# A nanobody interface with 50S ribosomal protein L30

The starting design was a nanobody (VHH) whose three binding loops lay across a helix and a strand of 50S ribosomal protein L30 from Alphaproteobacteria. All structures and outcomes described here were computed from models of the interface, not measured. Numbering is sequential along each chain and follows no antibody scheme.

Target: MGTIKVTQVKSPIGRRKDQRETLVGLGLNKLHRTRVLADNPATRGRVEKVKHLVVFETLDGAETAKG

Starting design: EVQLVESGGGLVQPGGSLRLSCAASGRTSSLVLMAWFRQAPGQEREFVAGIDLFGGDTLYADSVRGRFTNSRDNSKNTLYLQMNSLRAEDTAVYYCAATRTFSPDGRKRPSFYKYWGQGTLVTVSS

Here is the predicted structure of the unmutated complex.
């Protein structure tokens, strides 16, 4: 099981409420904040919803030991 | 590591069709973007078509929109480029590229892609 490293790079101002709530649900409540999340279908769906506001990278399980 | 191998290039007459394949092997489950780039002699490498493996959406250069179709076969780990209505200006070496990183602004930039194939030559000539 891998991880997804997600960084918020664009402001949600002017975006729909559900997109803003999705960012907060991912723990992305400030520009340039980074989170490392489990790579599963639910998380992928949330990231996909806000992919225009974030940079993300998929990491395999070995990378999670660092951080 | 990820390896990309292109195939399907060749000589075709104007107006003809050709289908390119890019076979991906290795740690492919981490890939989030795959794309085709091309380079004609004396030209810089240019974006042709790409697919977001995370959400499945496709992006095309204006010069190929309506003529080229990008698709993939998840069971074979293969990206396809169907090229129809080919023109002499489509003559180039076509490269498959991939990356593990998504950026909303980087999809058309060669520098955002970490993994590259060796290229396959497409020649459109009478």

The binder's CDR3 ran along the strand, with Arg100 and Phe102 pairing backbone to backbone with target Thr58 and Phe56. In CDR2, Phe54 rested against target Ile4, Arg44, Val47 and Phe56, while Asp52 and Asp57 formed salt bridges with target Lys51. CDR1 reached target Phe56, Thr58 and Asp60.

## The target strand and its flanks

The first candidate combined Arg27Gln in CDR1 with Pro104Thr in CDR3, and the modelled interaction became stronger. Binder position 27 gave up a salt bridge with target Asp60, and Thr104 only grazed target His52, against which the proline had packed. Binder Phe54 gained contact with target Glu48, but the contacts did not clearly explain the improvement. Both substitutions were carried forward.

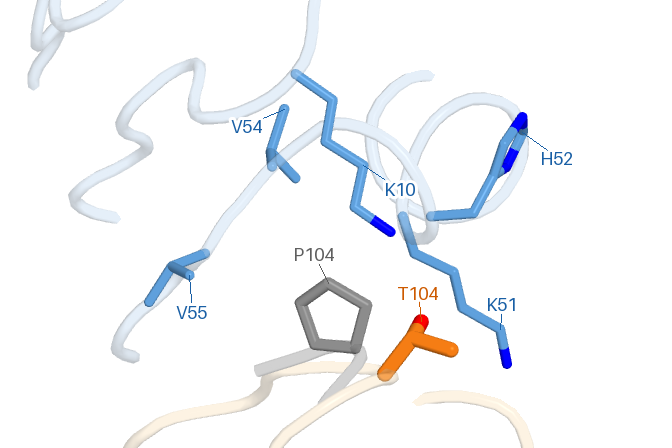
Pro104Thr near target Lys10, Lys51, His52 and Val55, with the old side chain gray, the new one orange and target residues blue. Throughout, dashed lines are the polar contacts of just the one model drawn; the text counts only contacts that most of the models share.

Gly55Ser in CDR2, with Phe102Val and Ser103Asn in CDR3, made binding far less likely by the model. Binder Phe102 had packed against target Lys51 and Phe56, whereas Gly55 and Ser103 had been marginal contacts. The candidate could not be placed reliably, plausibly because valine covered too little of the ring's site.

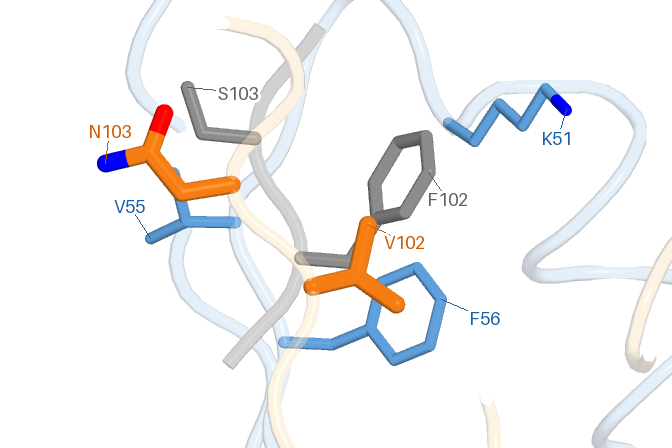
Phe102Val and Ser103Asn beside target Lys51, Val55 and Phe56.

Pairing Ser29Ile in CDR1 with Phe102Ile was expected to hurt greatly. No dependable pose emerged. Binder Ser29 had hydrogen-bonded to target Asp60, and its hydroxyl was now gone. Isoleucine kept position 102 hydrophobic, but its branched shape may have been a poor substitute for a flat ring.

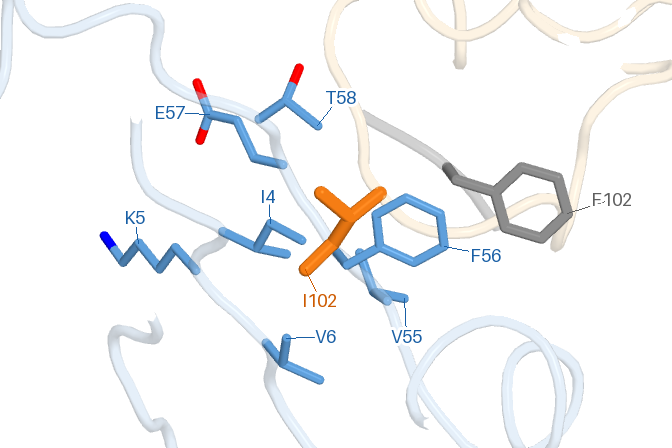
Phe102Ile, overlaid on the earlier pose, near target Ile4 to Val6 and Val55 to Thr58.

With Phe102Leu and Asp105Glu, both in CDR3, the modelled interaction became much weaker, and the binder's position was uncertain. Asp105 had formed a salt bridge with Lys10 in a target loop. Glutamate preserved that charge, which made the missing ring the likelier cause, although the longer acid could have contributed.

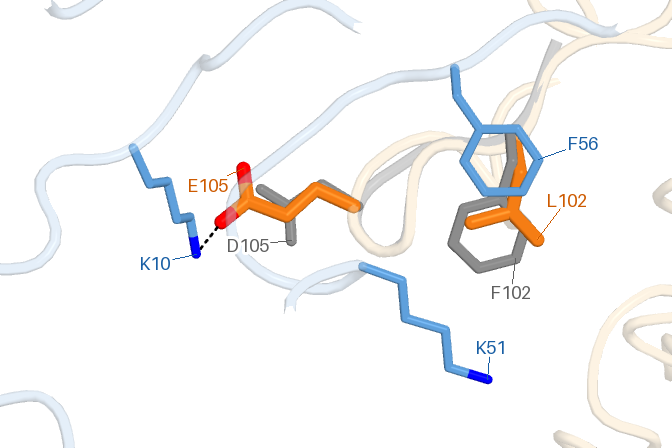
Phe102Leu and Asp105Glu with target Lys10, Lys51 and Phe56.

A candidate carrying Thr101Ser and Phe102Val was far less likely to bind, by the model, and had no well-defined pose. Binder Thr101 had only skimmed the target strand, so removing its methyl group seemed a small change. Suspicion again fell on the loss of Phe102.

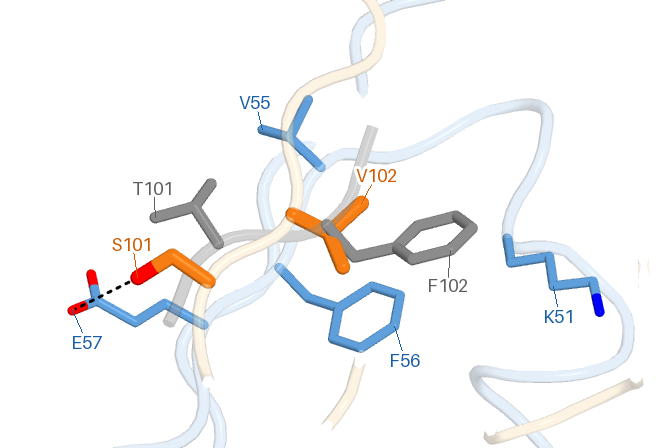
Phe102Val and Thr101Ser beside target Lys51, Val55, Phe56 and Glu57.

## CDR2 and the helical face

Phe54Arg in CDR2 and Arg100Thr in CDR3 together weakened the modelled interaction. Binder Phe54 had covered a broad, partly hydrophobic patch, but arginine packed only against target Arg44, bringing like charges together. Thr100 kept the backbone pairing with target Thr58 and lost the salt bridge to Glu57. Either change could have outweighed new packing between binder Thr101 and target Glu57.

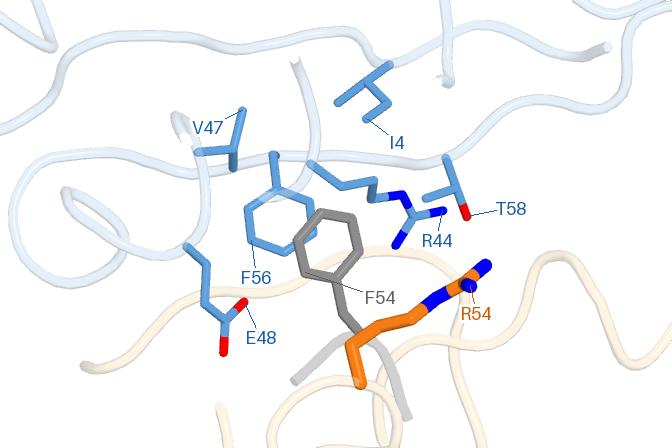
Phe54Arg among target Ile4, Arg44, Val47, Glu48, Phe56 and Thr58.

Gly55Glu with Phe102Asp was expected to hurt severely, and the complex had no reliable arrangement. Judging from the earlier pose, the glutamate would have approached the like-charged target Glu48. The aspartate would have put a small, strongly hydrated group where a ring had met target Phe56, a cost that nearby Lys51 apparently could not offset.

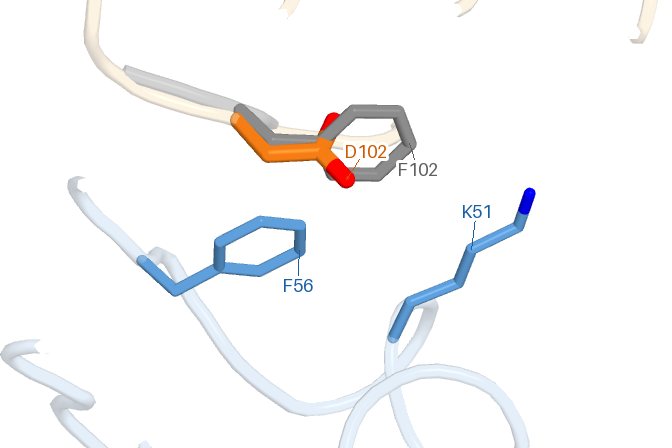
Phe102Asp, overlaid on the earlier pose, with target Lys51 and Phe56.

Phe54Ile, accompanied by Thr99Ser and Gly106Leu in CDR3, made binding more likely by the model. Ile54 covered less of the target but still packed against Arg44 and Phe56, while positions 99 and 106 made no lasting contact before or after. Elsewhere, binder Ser29 and Arg100 gained hydrogen bonds to target Arg44 and Thr58, respectively. Binder Thr101 settled against target Glu57, and binder Val32 lost its packing on Thr58. The loops may have reseated, though no single substitution could be credited. This became the best design so far.

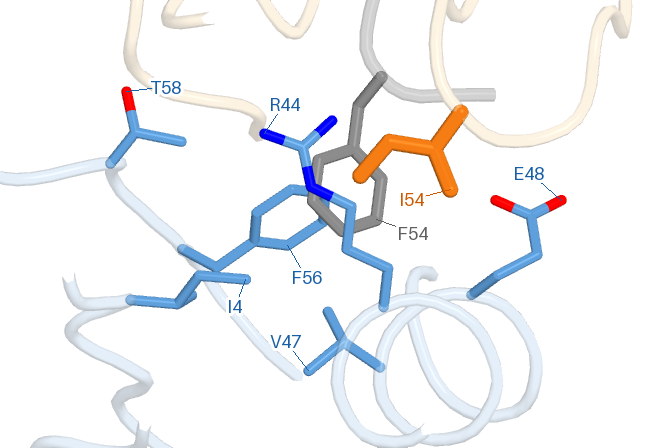
Phe54Ile among target Ile4, Arg44, Val47, Glu48, Phe56 and Thr58.

The modelled interaction grew weaker with Asp52Ser and Asp105Leu. The binder lost its salt bridges from these positions to target Lys51 and Lys10. Serine also removed a negative charge near target Glu48, and binder Ile54 gained packing there, but this apparently did not repay the lost pairing with the lysines.

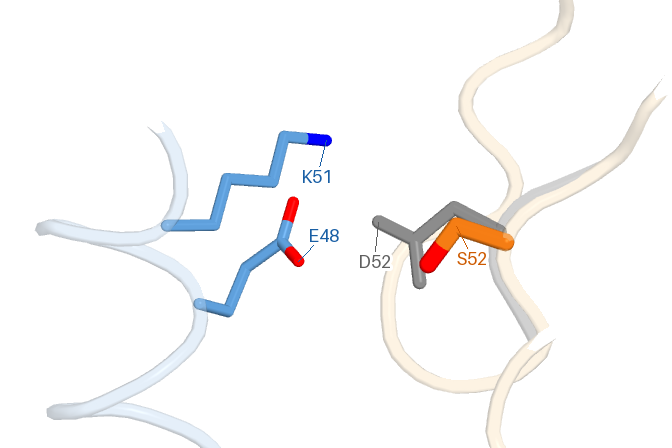
Asp52Ser near target Glu48 and Lys51.

## CDR1 and CDR2 around target Phe56 and Lys51

Two CDR1 substitutions, Ser29Trp and Val32Gln, left the nanobody far less likely to bind in the model. The backbone of Ser29 had hydrogen-bonded to target Arg44, and Val32 had rested on target Phe56. With no trustworthy pose to inspect, crowding by tryptophan and a polar amide at a hydrophobic contact both remained possible causes.

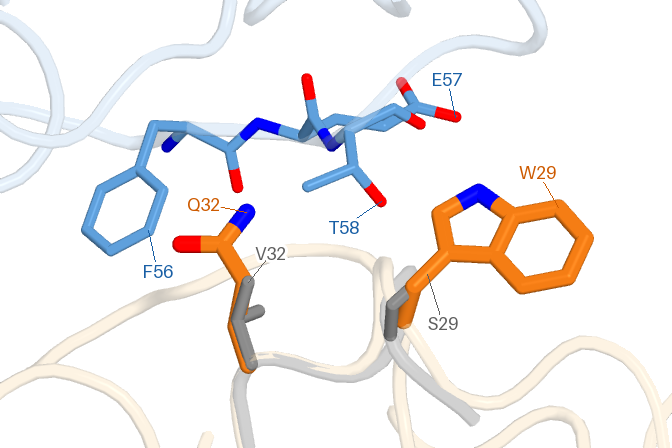
Val32Gln and Ser29Trp, overlaid on the earlier pose, with target Phe56, Glu57 and Thr58.

Val32Glu with Ser103Val sharply weakened the modelled interaction and left the binding geometry unresolved. Binder Ser103 had only brushed target Val55. The likelier problem was a charge replacing valine against target Phe56, in keeping with the glutamine result.

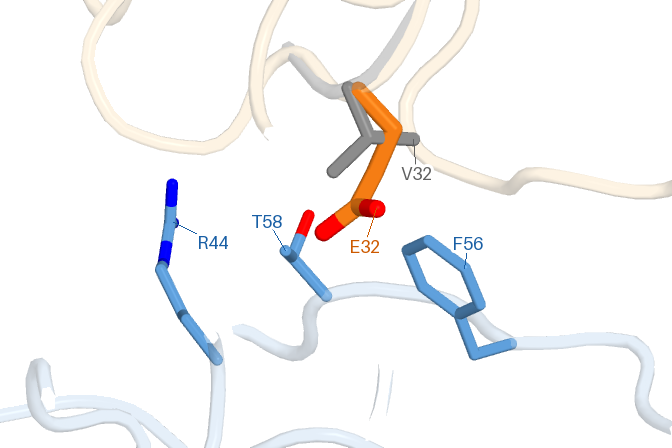
Val32Glu, overlaid on the earlier pose, with target Arg44, Phe56 and Thr58.

The combination of Asp52Thr, Asp57Glu and Ser103His was expected to hurt. Binder Glu57 preserved a salt bridge with target Lys51, but Thr52 scarcely reached that lysine. Although His103 gained packing on target Val55, and Ile54 on target Glu48, losing the acid at position 52 may have mattered more, as with serine earlier.

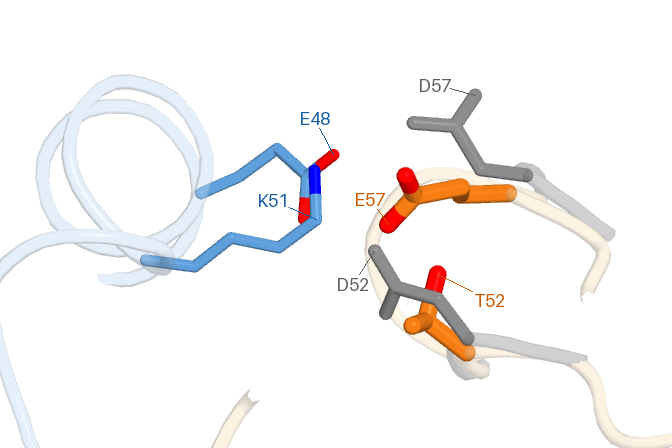
Asp57Glu and Asp52Thr near target Glu48 and Lys51.

By the model, binding became far less likely with Val32Gly, Ile54Leu and Phe102Leu. All three replaced binder residues had packed against target Phe56, so its surroundings changed in every loop at once. No pose was reliable enough to separate their effects.

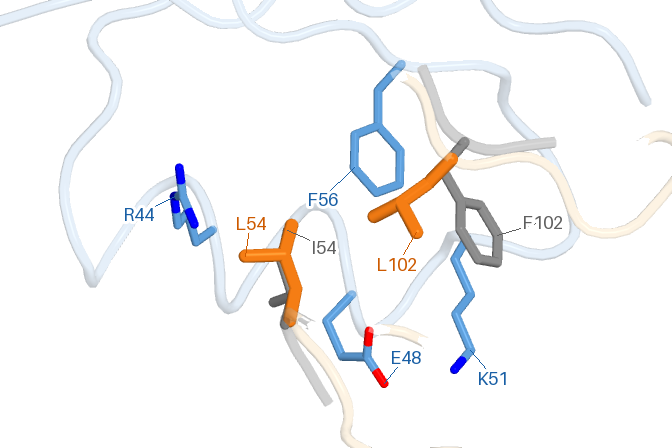
Ile54Leu and Phe102Leu, overlaid on the earlier pose, with target Arg44, Glu48, Lys51 and Phe56.

Ser30Gly in CDR1 and Phe112Leu in CDR3 strengthened the modelled interaction. Position 30 kept its hydrogen bond to target Thr58, which came from the binder's backbone and needed no side chain. Position 112 had no consistent target contact in either form. Binder Ile54 and Ser103 gained packing on target Glu48 and Val55, respectively, while Thr101 eased away from target Glu57. The benefit may therefore have been indirect, through loop shape. Both substitutions were retained.

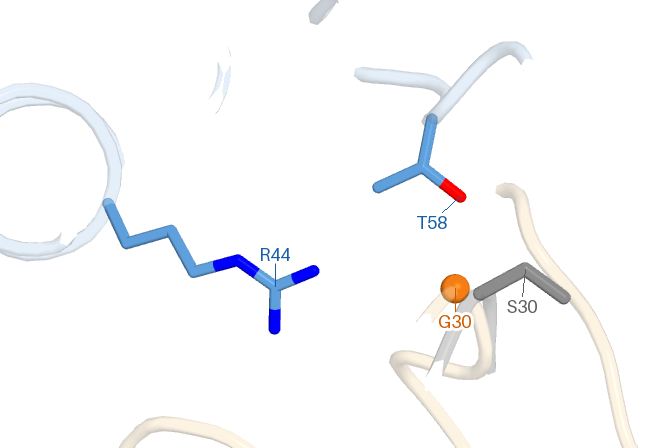
Ser30Gly near target Arg44 and Thr58.

## CDR3 along the strand and target His52

Asp57Tyr, Thr101Arg and Thr104Ala were together expected to hurt. Tyrosine abolished the salt bridge from binder position 57 to target Lys51. In the best design so far, Thr104 had come to pack against target His52 and hydrogen-bond to both that residue and the Lys51 backbone. Alanine, lacking a hydroxyl, hardly touched either. New packing of binder Arg101 on target Glu57 apparently did not make up for these losses.

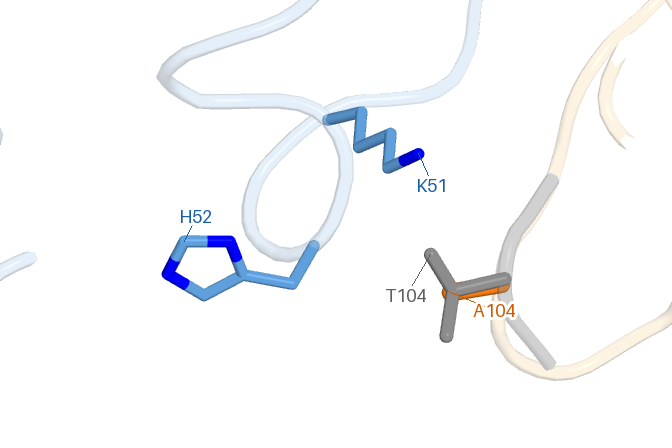
Thr104Ala beside target Lys51 and His52.

A candidate with the reversion Gly30Ser, plus Arg100Leu and Ser103Trp, showed a weaker modelled interaction. Binder Arg100 had by now formed a salt bridge with target Asp60, alongside its side-chain hydrogen bond to the Thr58 backbone. Leucine kept only the backbone pairing. Ser30 still bonded to target Thr58 and Trp103 still packed on Val55, which pointed to the lost arginine, although the reversion may have contributed.

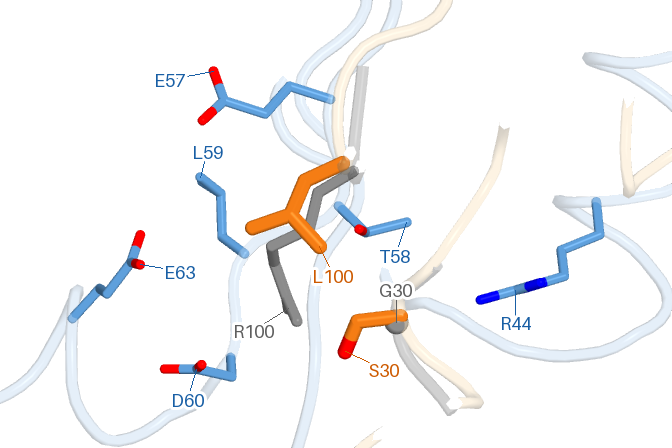
Arg100Leu and Gly30Ser with target Arg44, Glu57 to Asp60, and Glu63.

Leu31Asn in CDR1 with Ser103His left the modelled interaction essentially unchanged. Position 31 lost only a glancing contact with target Arg44, and histidine lay against target Val55 as serine had. Both binder positions seemed tolerant of these changes, but neither substitution was kept.

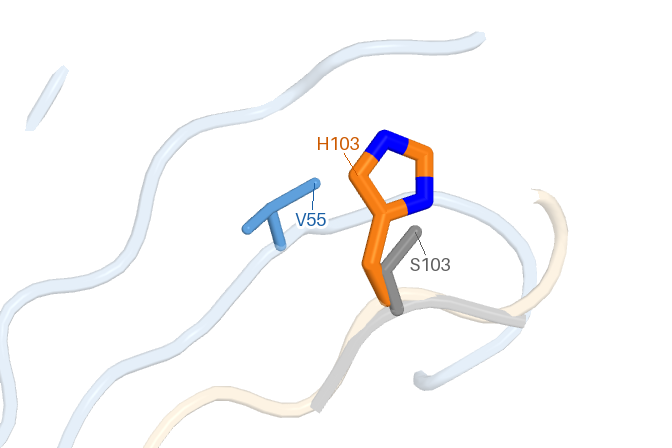
Ser103His beside target Val55.

Gln27Arg and Thr104Asp were expected, as a pair, neither to help nor to hurt. Binder Arg27 restored the original salt bridge with target Asp60. Asp104 kept the packing and hydrogen bond with target His52 but lost the bond to the Lys51 backbone. The effects may have cancelled or each been small, and the candidate was not carried forward.

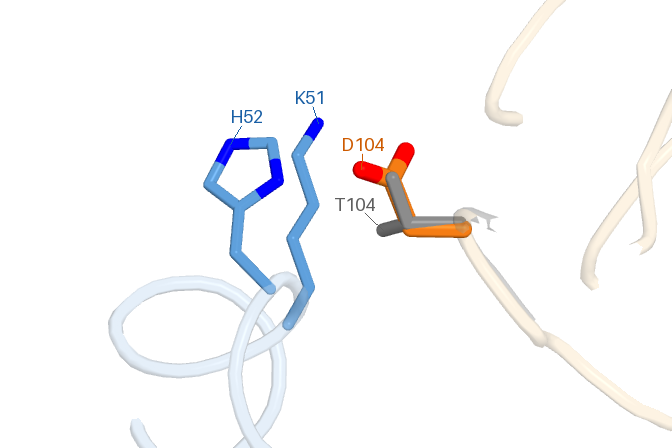
Thr104Asp beside target Lys51 and His52.

## The interface as a whole

The best design overall carried Arg27Gln, Ser30Gly, Phe54Ile, Thr99Ser, Pro104Thr, Gly106Leu and Phe112Leu. Its interface was predicted with confidence, and by the model it was far more likely to bind than the starting design.

Final design: EVQLVESGGGLVQPGGSLRLSCAASGQTSGLVLMAWFRQAPGQEREFVAGIDLIGGDTLYADSVRGRFTNSRDNSKNTLYLQMNSLRAEDTAVYYCAASRTFSTDLRKRPSLYKYWGQGTLVTVSS

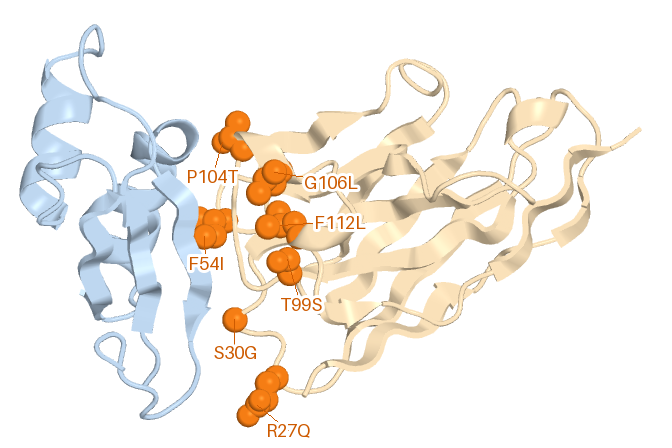
The final complex, with the target pale blue, the binder pale orange and side chains that differ from the start as orange spheres.

The predictions favored a binder that paired its CDR3 backbone with the target strand and surrounded target Phe56 with nonpolar side chains: phenylalanine at 102, valine at 32 and a hydrophobic residue such as isoleucine at 54. Every candidate that replaced Phe102 or Val32 fared far worse, although neither was ever changed alone.

Around this core, the predictions favored acids at binder positions 52 and 57 for target Lys51, and at 105 for target Lys10. They also favored arginine at 100 near target Glu57 and Asp60, and a hydrogen-bonding side chain at 104 for target His52. Glycine sufficed at binder position 30, and positions 27, 31 and 103 appeared to allow some variety. The changes to avoid were aliphatic or acidic replacements for Phe102, polar residues or glycine at 32, a positive charge at 54 beside target Arg44, and removal of the acids that met the target's lysines.